Engineer: The target is the UPF0235 protein GCM10017044_05380 from Alphaproteobacteria, or possibly one domain of it: MGSTVINPLLEASADGVRLHIKLTPKAAQDKLDRLEQADDGSVRMRVTVTAVPEKGKANAALIKLLSKKLALPKSRIQIIAGEQSRLKTLMISGDSTLLLTDLNGKLQHIGIL

The starting design is a 77-residue minibinder: SRRRIVAVARNAVLTYGALASRRTRRELRRAFRRFVRGRATPEEFLRTLRRLRRTLDPRIVDGARRSFRRNLRALQQ

The two are predicted to dock like this:
Amino acid sequence: MGSTVINPLLEASADGVRLHIKLTPKAAQDKLDRLEQADDGSVRMRVTVTAVPEKGKANAALIKLLSKKLALPKSRIQIIAGEQSRLKTLMISGDSTLLLTDLNGKLQHIGIL
Amino acid sequence: SRRRIVAVARNAVLTYGALASRRTRRELRRAFRRFVRGRATPEEFLRTLRRLRRTLDPRIVDGARRSFRRNLRALQQ
């Protein structure tokens, strides 16, 4: 029952930066939508994709969209939690200090942050 | 390193600014810029974060302050 720490959208780790997502498949467009705070206080980015959820299609579309919007190779973006859930955690591989600086700047420019 | 503490502070500022009112976002960004430019102490910056517990989830604010303090101590060692 100690204090629970709720992390910011981007969370540094030894292997890179974790990014928290709420994915909506079968939407009207592919979009990095906006920042959201869930009922439990956790922070995530809402993302929509037109792809259907079945057979990993929505997950593949998510990775492709992030690769495009953040100018990162798809190989540096992995779903590490929530593969079959709308609530996902992605790992973006690399130096965490450089990635925090780069990704915060890009997300600010896009209008998420 | 100083680059890391700045990156950590900016990470918190941008996340909380996006969840805050326009007025609170401006206040937070101003406080961050003063810290980076050496016009505000780390303690002054931490006090600004503490005040934001009134407008944001305290658990988020407290986590950001803890992370900043940890990196500040590492820089000072």

Where do they meet?

Analyst: Binder helix 1 lies against the target's Ser96–Gln108 helix, its Pro8 and Leu113, and strand residues Leu10, Leu35 and Gln37. Binder helix 4 reaches the target's Thr4 and Ile6. All structures and binding changes here are computed predictions, not measurements.

Engineer: Every edit is to the binder. In helix 4, Arg59 touches target Thr4 and Ile6, and Ile60 touches Ile6. Should I expect Arg59→Tyr + Ile60→His to boost binding?

Analyst: No, expect a large decline. Tyr59 moves to target Asp40 and Gly41, while His60 hydrogen-bonds to Gln37. Both leave Ile6, perhaps costing nonpolar contact.

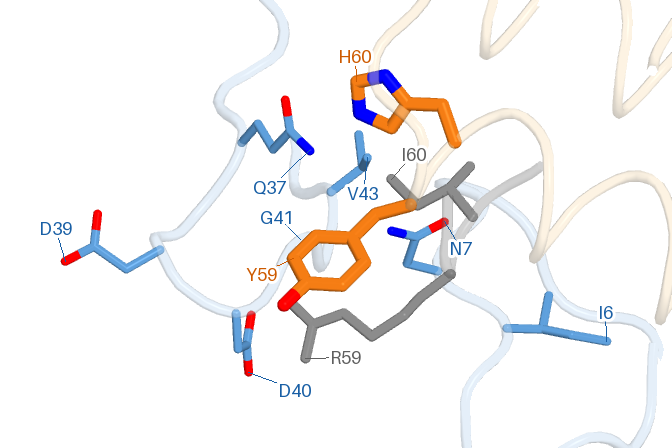
Arg59→Tyr + Ile60→His near target Ile6, Gln37 and Gly41, with old side chains gray, new ones orange and target residues blue. The close-ups each come from a single predicted structure, whose polar contacts are dashed; some don't hold up in repeat predictions, and the text doesn't count them.

Engineer: Leu19, in helix 1, rests on target Leu35 and Gln37. Does Leu19→Glu enhance binding?

Analyst: No, predicted binding falls sharply, and no reliable placement emerges. Burying a charge against Leu35 is probably costly.

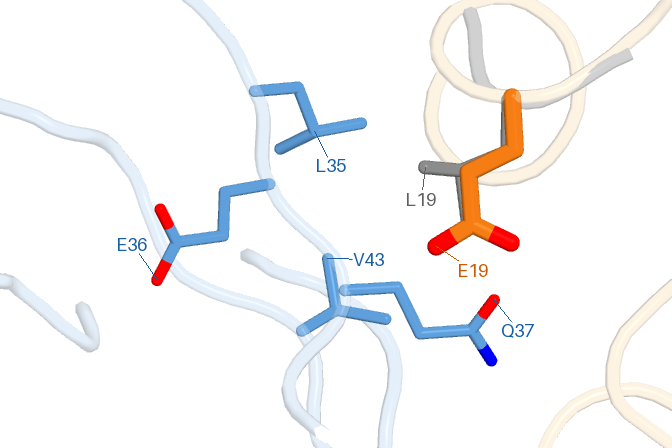
Leu19→Glu overlaid on the earlier pose, beside target Leu35 and Gln37.

Engineer: Arg29, in helix 2, grazes target Gln108 and Leu113. Describe how Arg29→Glu binds compared with the running best.

Analyst: More weakly, in the prediction. Glu29 makes no lasting contact, and binder Asn11 loses target Asn104. A negative charge may be unwelcome near the target's C-terminus.

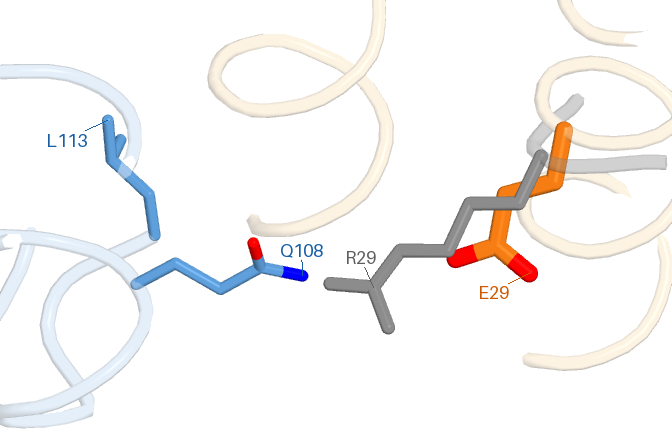
Arg29→Glu near target Gln108 and Leu113.

Engineer: Leu14, in helix 1, lies against target Asn104, Gln108 and Leu113, and Leu19 against Leu35 and Gln37. Is Leu14→Val + Leu19→Trp likely to hurt?

Analyst: Yes, badly, with no dependable pose. Valine favors helices less and tryptophan may crowd the strand, but their effects can't be separated.

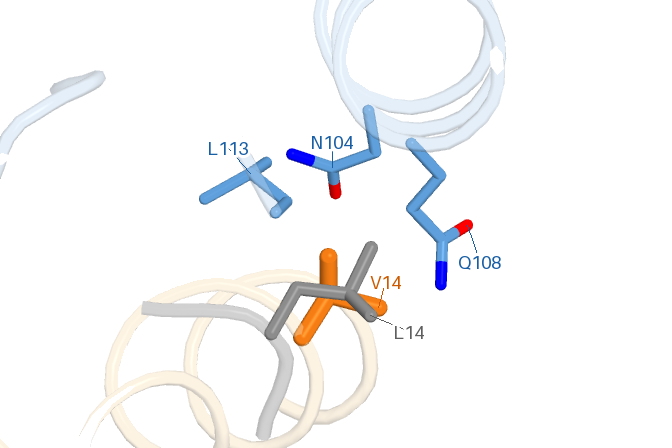
Leu14→Val beside target Asn104, Gln108 and Leu113.

Engineer: In helix 1, Arg4 hydrogen-bonds to target Ser96 and Thr97. Asn11 bonds to Asn104 and Leu10's backbone, and touches Pro8 and Leu100. How does Arg4→Tyr + Asn11→Tyr rank against the running best?

Analyst: Far below in predicted binding, and the docking becomes uncertain. Bulky rings probably can't reproduce those hydrogen bonds.

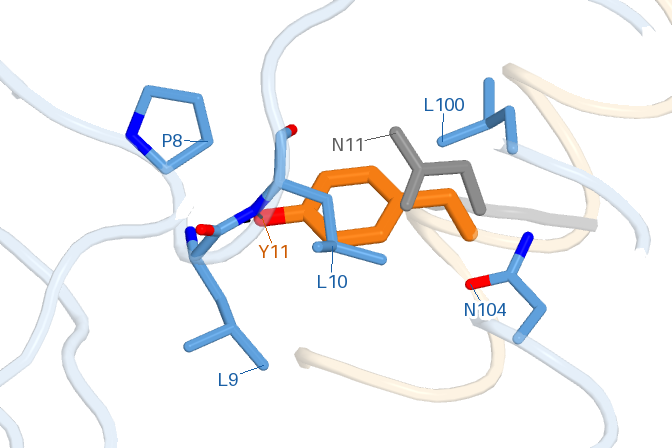
Asn11→Tyr among target Pro8, Leu10, Leu100 and Asn104.

Engineer: Ala18, in helix 1, contacts target Leu113. Should I expect a boost from Ala18→Leu?

Analyst: No, expect a steep decline, without a credible pose. There is probably room for little more than a methyl group.

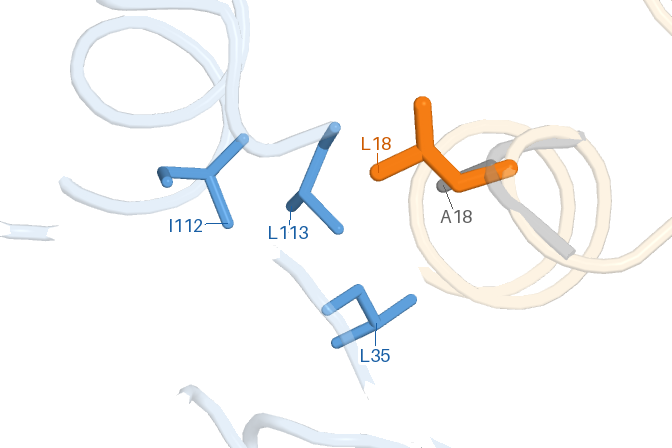
Ala18→Leu overlaid on the earlier pose, near target Ile112 and Leu113.

Engineer: Leu19 touches target Leu35 and Gln37, and Ile60 touches Ile6. Does Leu19→Met + Ile60→Arg enhance binding?

Analyst: No, it reduces predicted binding. The binder shifts, with Met19 on target Leu35 and Val43 and Arg60 holding no partner. Methionine preserves nonpolar packing, so leaving Ile6 may matter, though neither edit is isolated.

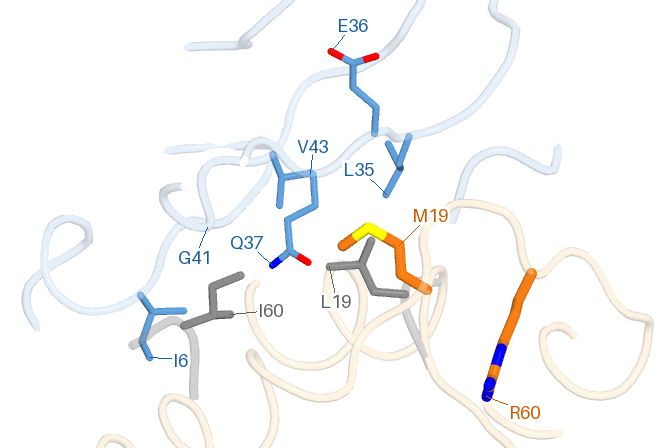
Leu19→Met + Ile60→Arg near target Ile6, Leu35 and Val43.

Engineer: Arg33 in helix 2 and Arg65 in helix 4 have no stable target contacts. How does Arg33→Glu + Arg65→Met bind by comparison?

Analyst: More tightly, by prediction, making it the running best. Neither new residue engages the target, so contacts don't explain this. Less charge repulsion within the arginine-rich binder might.

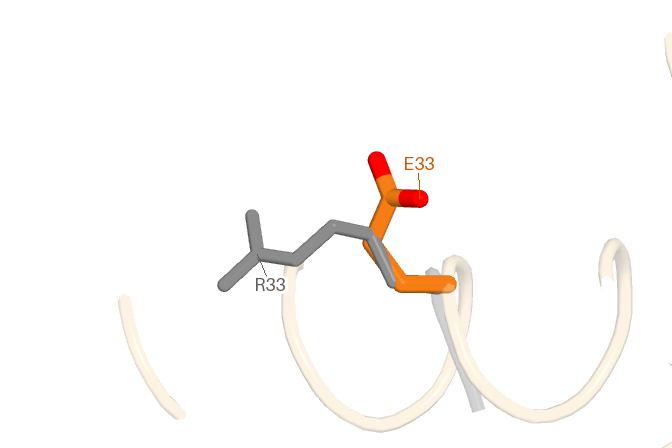
Arg33→Glu, with no target residue close enough to show.

Engineer: Arg3, in helix 1, brushes target Thr97, while Leu14 meets Asn104, Gln108 and Leu113. Is Arg3→Glu + Leu14→Thr likely to hurt?

Analyst: Yes, it likely does. Glu3 still brushes Thr97, and Thr14 keeps leucine's partners, adding a hydrogen bond to Asn104. However, binder Asn11 loses packing on target Pro8 and Asn104, which may outweigh that bond.

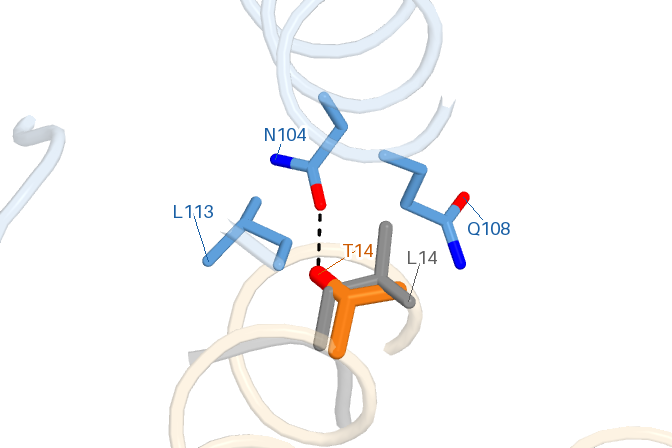
Leu14→Thr beside target Asn104, Gln108 and Leu113.

Engineer: Ala40 sits in a binder loop, with no regular target contact. Where does Ala40→Gly rank?

Analyst: Above the running best in predicted binding, so it is kept. Gly40 also stays off the target, but flexibility may let the helices resettle. Binder Thr15 gains target Leu9 and binder Leu19 gains Val43, while binder Asn11 leaves Pro8 and Leu10.

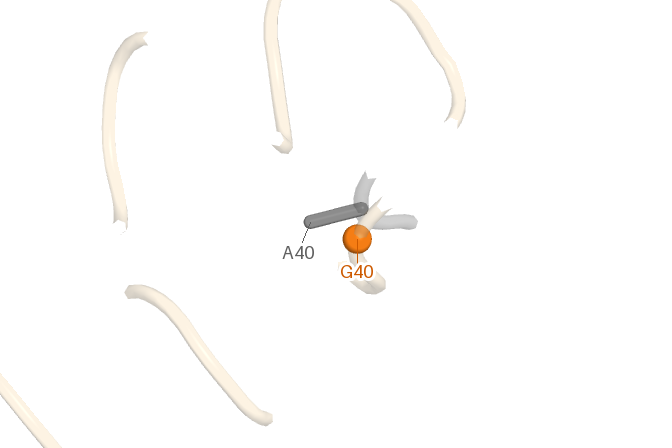
Ala40→Gly, with no target residue near enough to draw.

Engineer: In helix 1, Val8 skims target Leu100, and Arg10 skims Thr101, Asn104, Gly105 and Gln108. Should I expect Val8→Phe + Arg10→Pro to help?

Analyst: No, expect much weaker binding. The pose moves, Phe8 only grazes target Thr97, and Pro10 makes no consistent contact. Proline disrupts helical hydrogen bonding, making it the likelier cause.

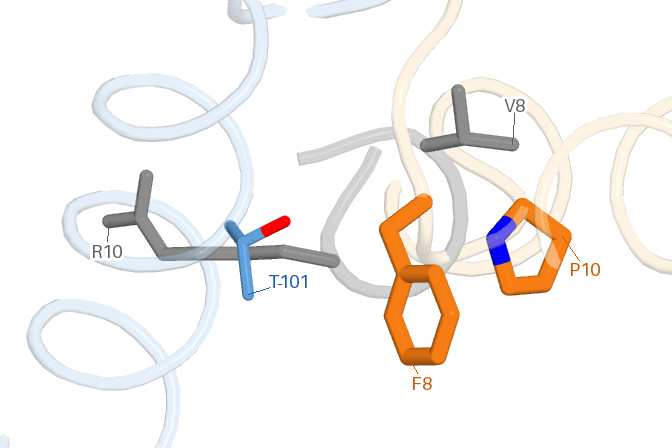
Val8→Phe + Arg10→Pro near target Thr101, with the old binder overlaid on the new pose.

Engineer: Leu14 now touches target Asn104 and Leu113, and loop residue Leu56 touches Gln37. Does Leu14→Ala + Leu56→Tyr enhance binding?

Analyst: No, predicted binding is about the same, so the running best stays. Ala14 retains Leu113 and Tyr56 disengages. The binder shifts, bringing its Tyr16 onto target Val43 and its Arg66 onto Ile6, possibly compensating.

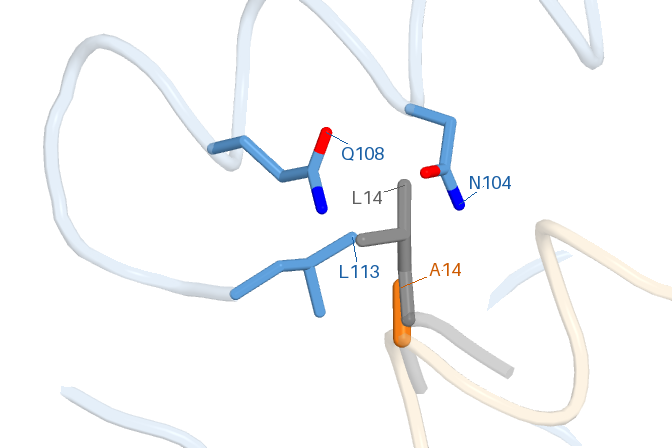
Leu14→Ala beside target Asn104, Gln108 and Leu113.

Engineer: Arg3 lightly touches target Thr97, and loop residue Ala20 has no steady partner. Describe how Arg3→Ala + Ala20→Gly compares.

Analyst: It is predicted to bind more tightly and becomes the running best. Neither new residue holds the target, but the pose shifts. Binder Leu14 gains target Gln108, Tyr16 gains Val43 and Leu19 gains Glu36, while binder Arg4 loses its bonds to Ser96 and Thr97. Glycine may ease the turn after helix 1, though either edit could be responsible.

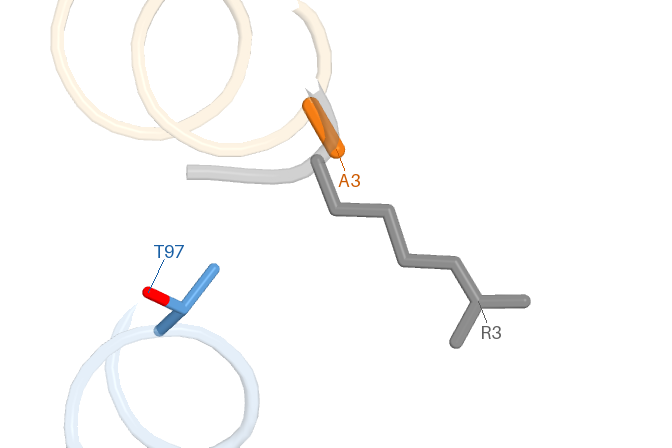
Arg3→Ala near target Thr97.

Engineer: In helix 4, Arg59 now hydrogen-bonds to the backbone of target Ala38 and Asp39, and Ala74 contacts Ala12. Is Arg59→Lys + Ala74→Leu likely to hurt?

Analyst: Yes, a decline is likely. Lys59 trades those bonds for packing on target Gln37. Leu74 touches target Glu11 and Ala12, while binder Asn71 loses its packing on Ala12. Lysine's more limited bonding or leucine's bulk could account for it.

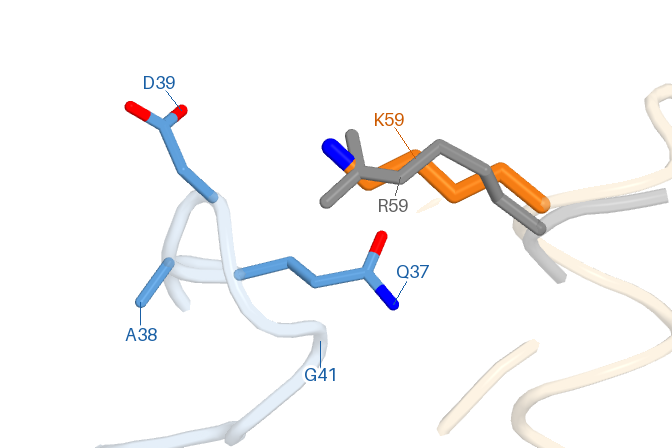
Arg59→Lys near target Gln37, Ala38 and Asp39.

Engineer: Val8 grazes target Leu100. Arg70, in helix 4, bonds to target Ile6's backbone, touches Pro8 and forms a salt bridge with Glu11. How does Val8→Ser + Arg70→Ala rank?

Analyst: Roughly level in predicted binding, and it isn't kept. Ser8 still grazes Leu100, while Ala70 gives up all those contacts. The salt bridge appears dispensable, at least in this pairing.

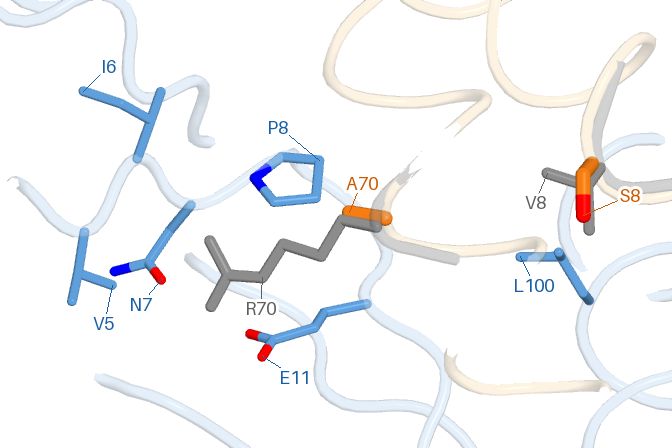
Val8→Ser + Arg70→Ala near target Ile6, Pro8, Glu11 and Leu100.

Engineer: Thr15, in helix 1, brushes target Leu9, Leu35, Val43 and Leu113, and Arg70 meets Ile6, Pro8 and Glu11. Should I expect a boost from Thr15→Leu + Arg70→Lys?

Analyst: No, expect a large drop and no trustworthy pose. Since alanine seems tolerated at binder position 70, crowding by Leu15 is the stronger suspect.

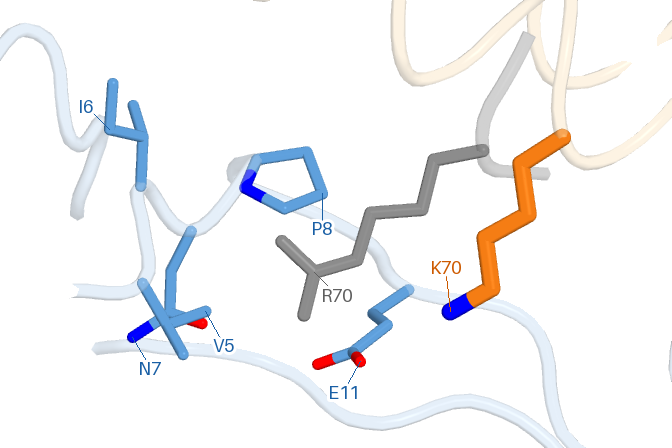
Arg70→Lys overlaid on the earlier pose, near target Ile6, Pro8 and Glu11.

Engineer: Tyr16, in helix 1, leans on target Val43, and Ile60 skims Gln37. Does Tyr16→Gln + Ile60→Arg enhance binding?

Analyst: No, predicted binding is greatly reduced and the placement is unresolved. Losing the ring against Val43 may matter, but Arg60 also appears in an earlier weakened variant.

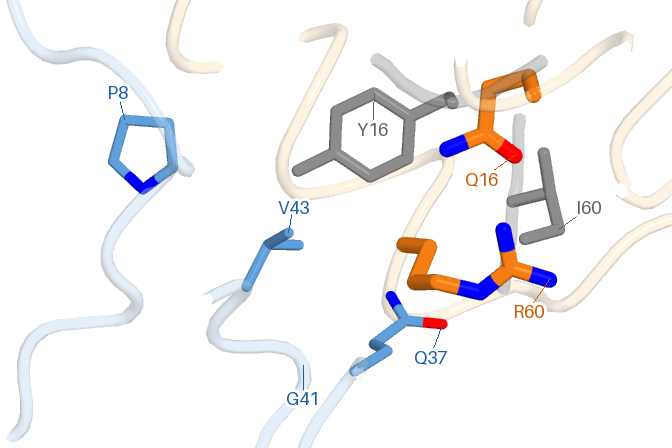
Tyr16→Gln + Ile60→Arg overlaid on the earlier pose, near target Gln37 and Val43.

Engineer: Arg66, in helix 4, rests on target Ile6. How does Arg66→Tyr bind by comparison?

Analyst: Much like the running best, in the prediction, so it isn't adopted. Tyr66 packs against Ile6 and bonds to its backbone, but binder Arg70 loses its own bond there. The changes probably cancel.

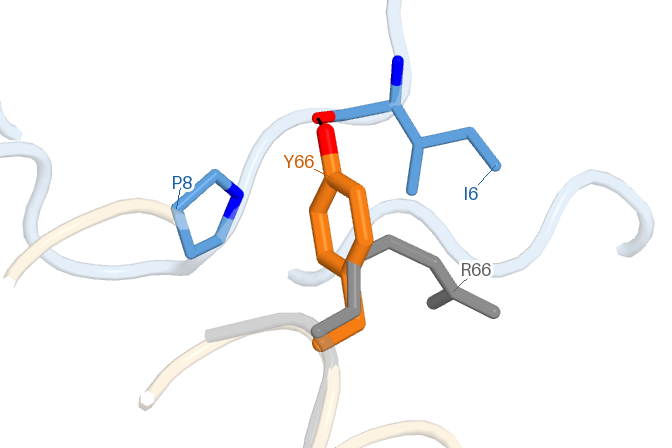
Arg66→Tyr beside target Ile6 and Pro8.

Engineer: Thr15 brushes target Leu9, Leu35, Val43 and Leu113, and Tyr16 covers Val43. Is Thr15→Met + Tyr16→Asp likely to hurt?

Analyst: Yes, probably severely. Met15 presses against target Leu9, Leu10 and Leu113, Asp16 scarcely reaches Val43, and binder Leu14 loses Leu113. Added bulk may displace the helix, and aspartate poorly suits a nonpolar neighbor.

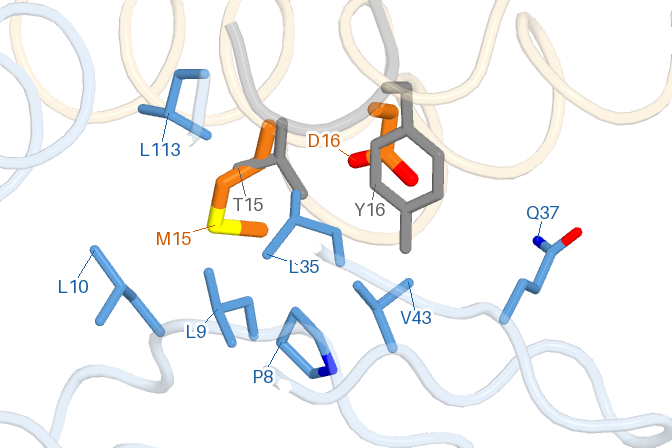
Thr15→Met + Tyr16→Asp near target Leu9, Leu10, Val43 and Leu113.

Engineer: Which design is best overall?

Analyst: The one carrying Arg3→Ala + Ala20→Gly + Arg33→Glu + Ala40→Gly + Arg65→Met. It has a confidently modelled interface and is predicted to bind far better than the start: SRARIVAVARNAVLTYGALGSRRTRRELRRAFERFVRGRGTPEEFLRTLRRLRRTLDPRIVDGAMRSFRRNLRALQQ

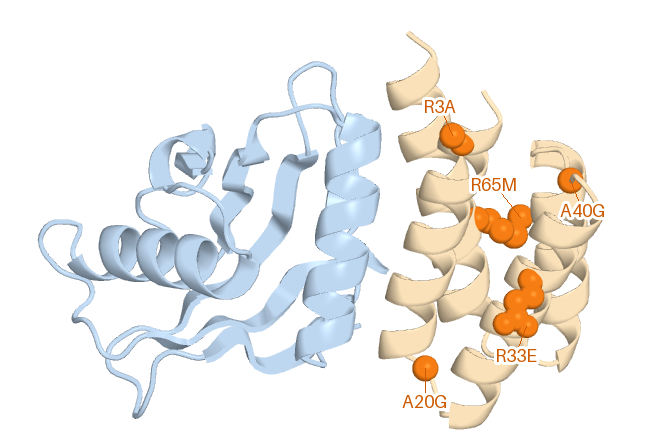
The final complex, with the target pale blue, the binder pale orange and side chains changed from the start as orange spheres.

Engineer: What does this target want from a binder?

Analyst: The predictions favor a closely fitted helix 1, with nonpolar Leu19 on target Leu35 and Val43, and small Ala18 against Leu113. Paired edits also suggest keeping a modest side chain at binder position 15, aromatic Tyr16 on target Val43, and hydrogen-bonding Asn11 at Asn104. Binder Leu14 packs against target Asn104, Gln108 and Leu113, though alanine can be tolerated.

In helix 4, they favor Arg59 bonding to the target's Ala38–Asp39 backbone, with Asn71, Ala74 and Leu75 around target Ala12. Binder positions 66 and 70 look more forgiving. The retained edits make no steady target contact, which suggests that loop flexibility and overall charge matter too.

Avoid a negative charge at binder position 19 or 29, bulk at 18 and probably 11 and 15, and proline within helix 1.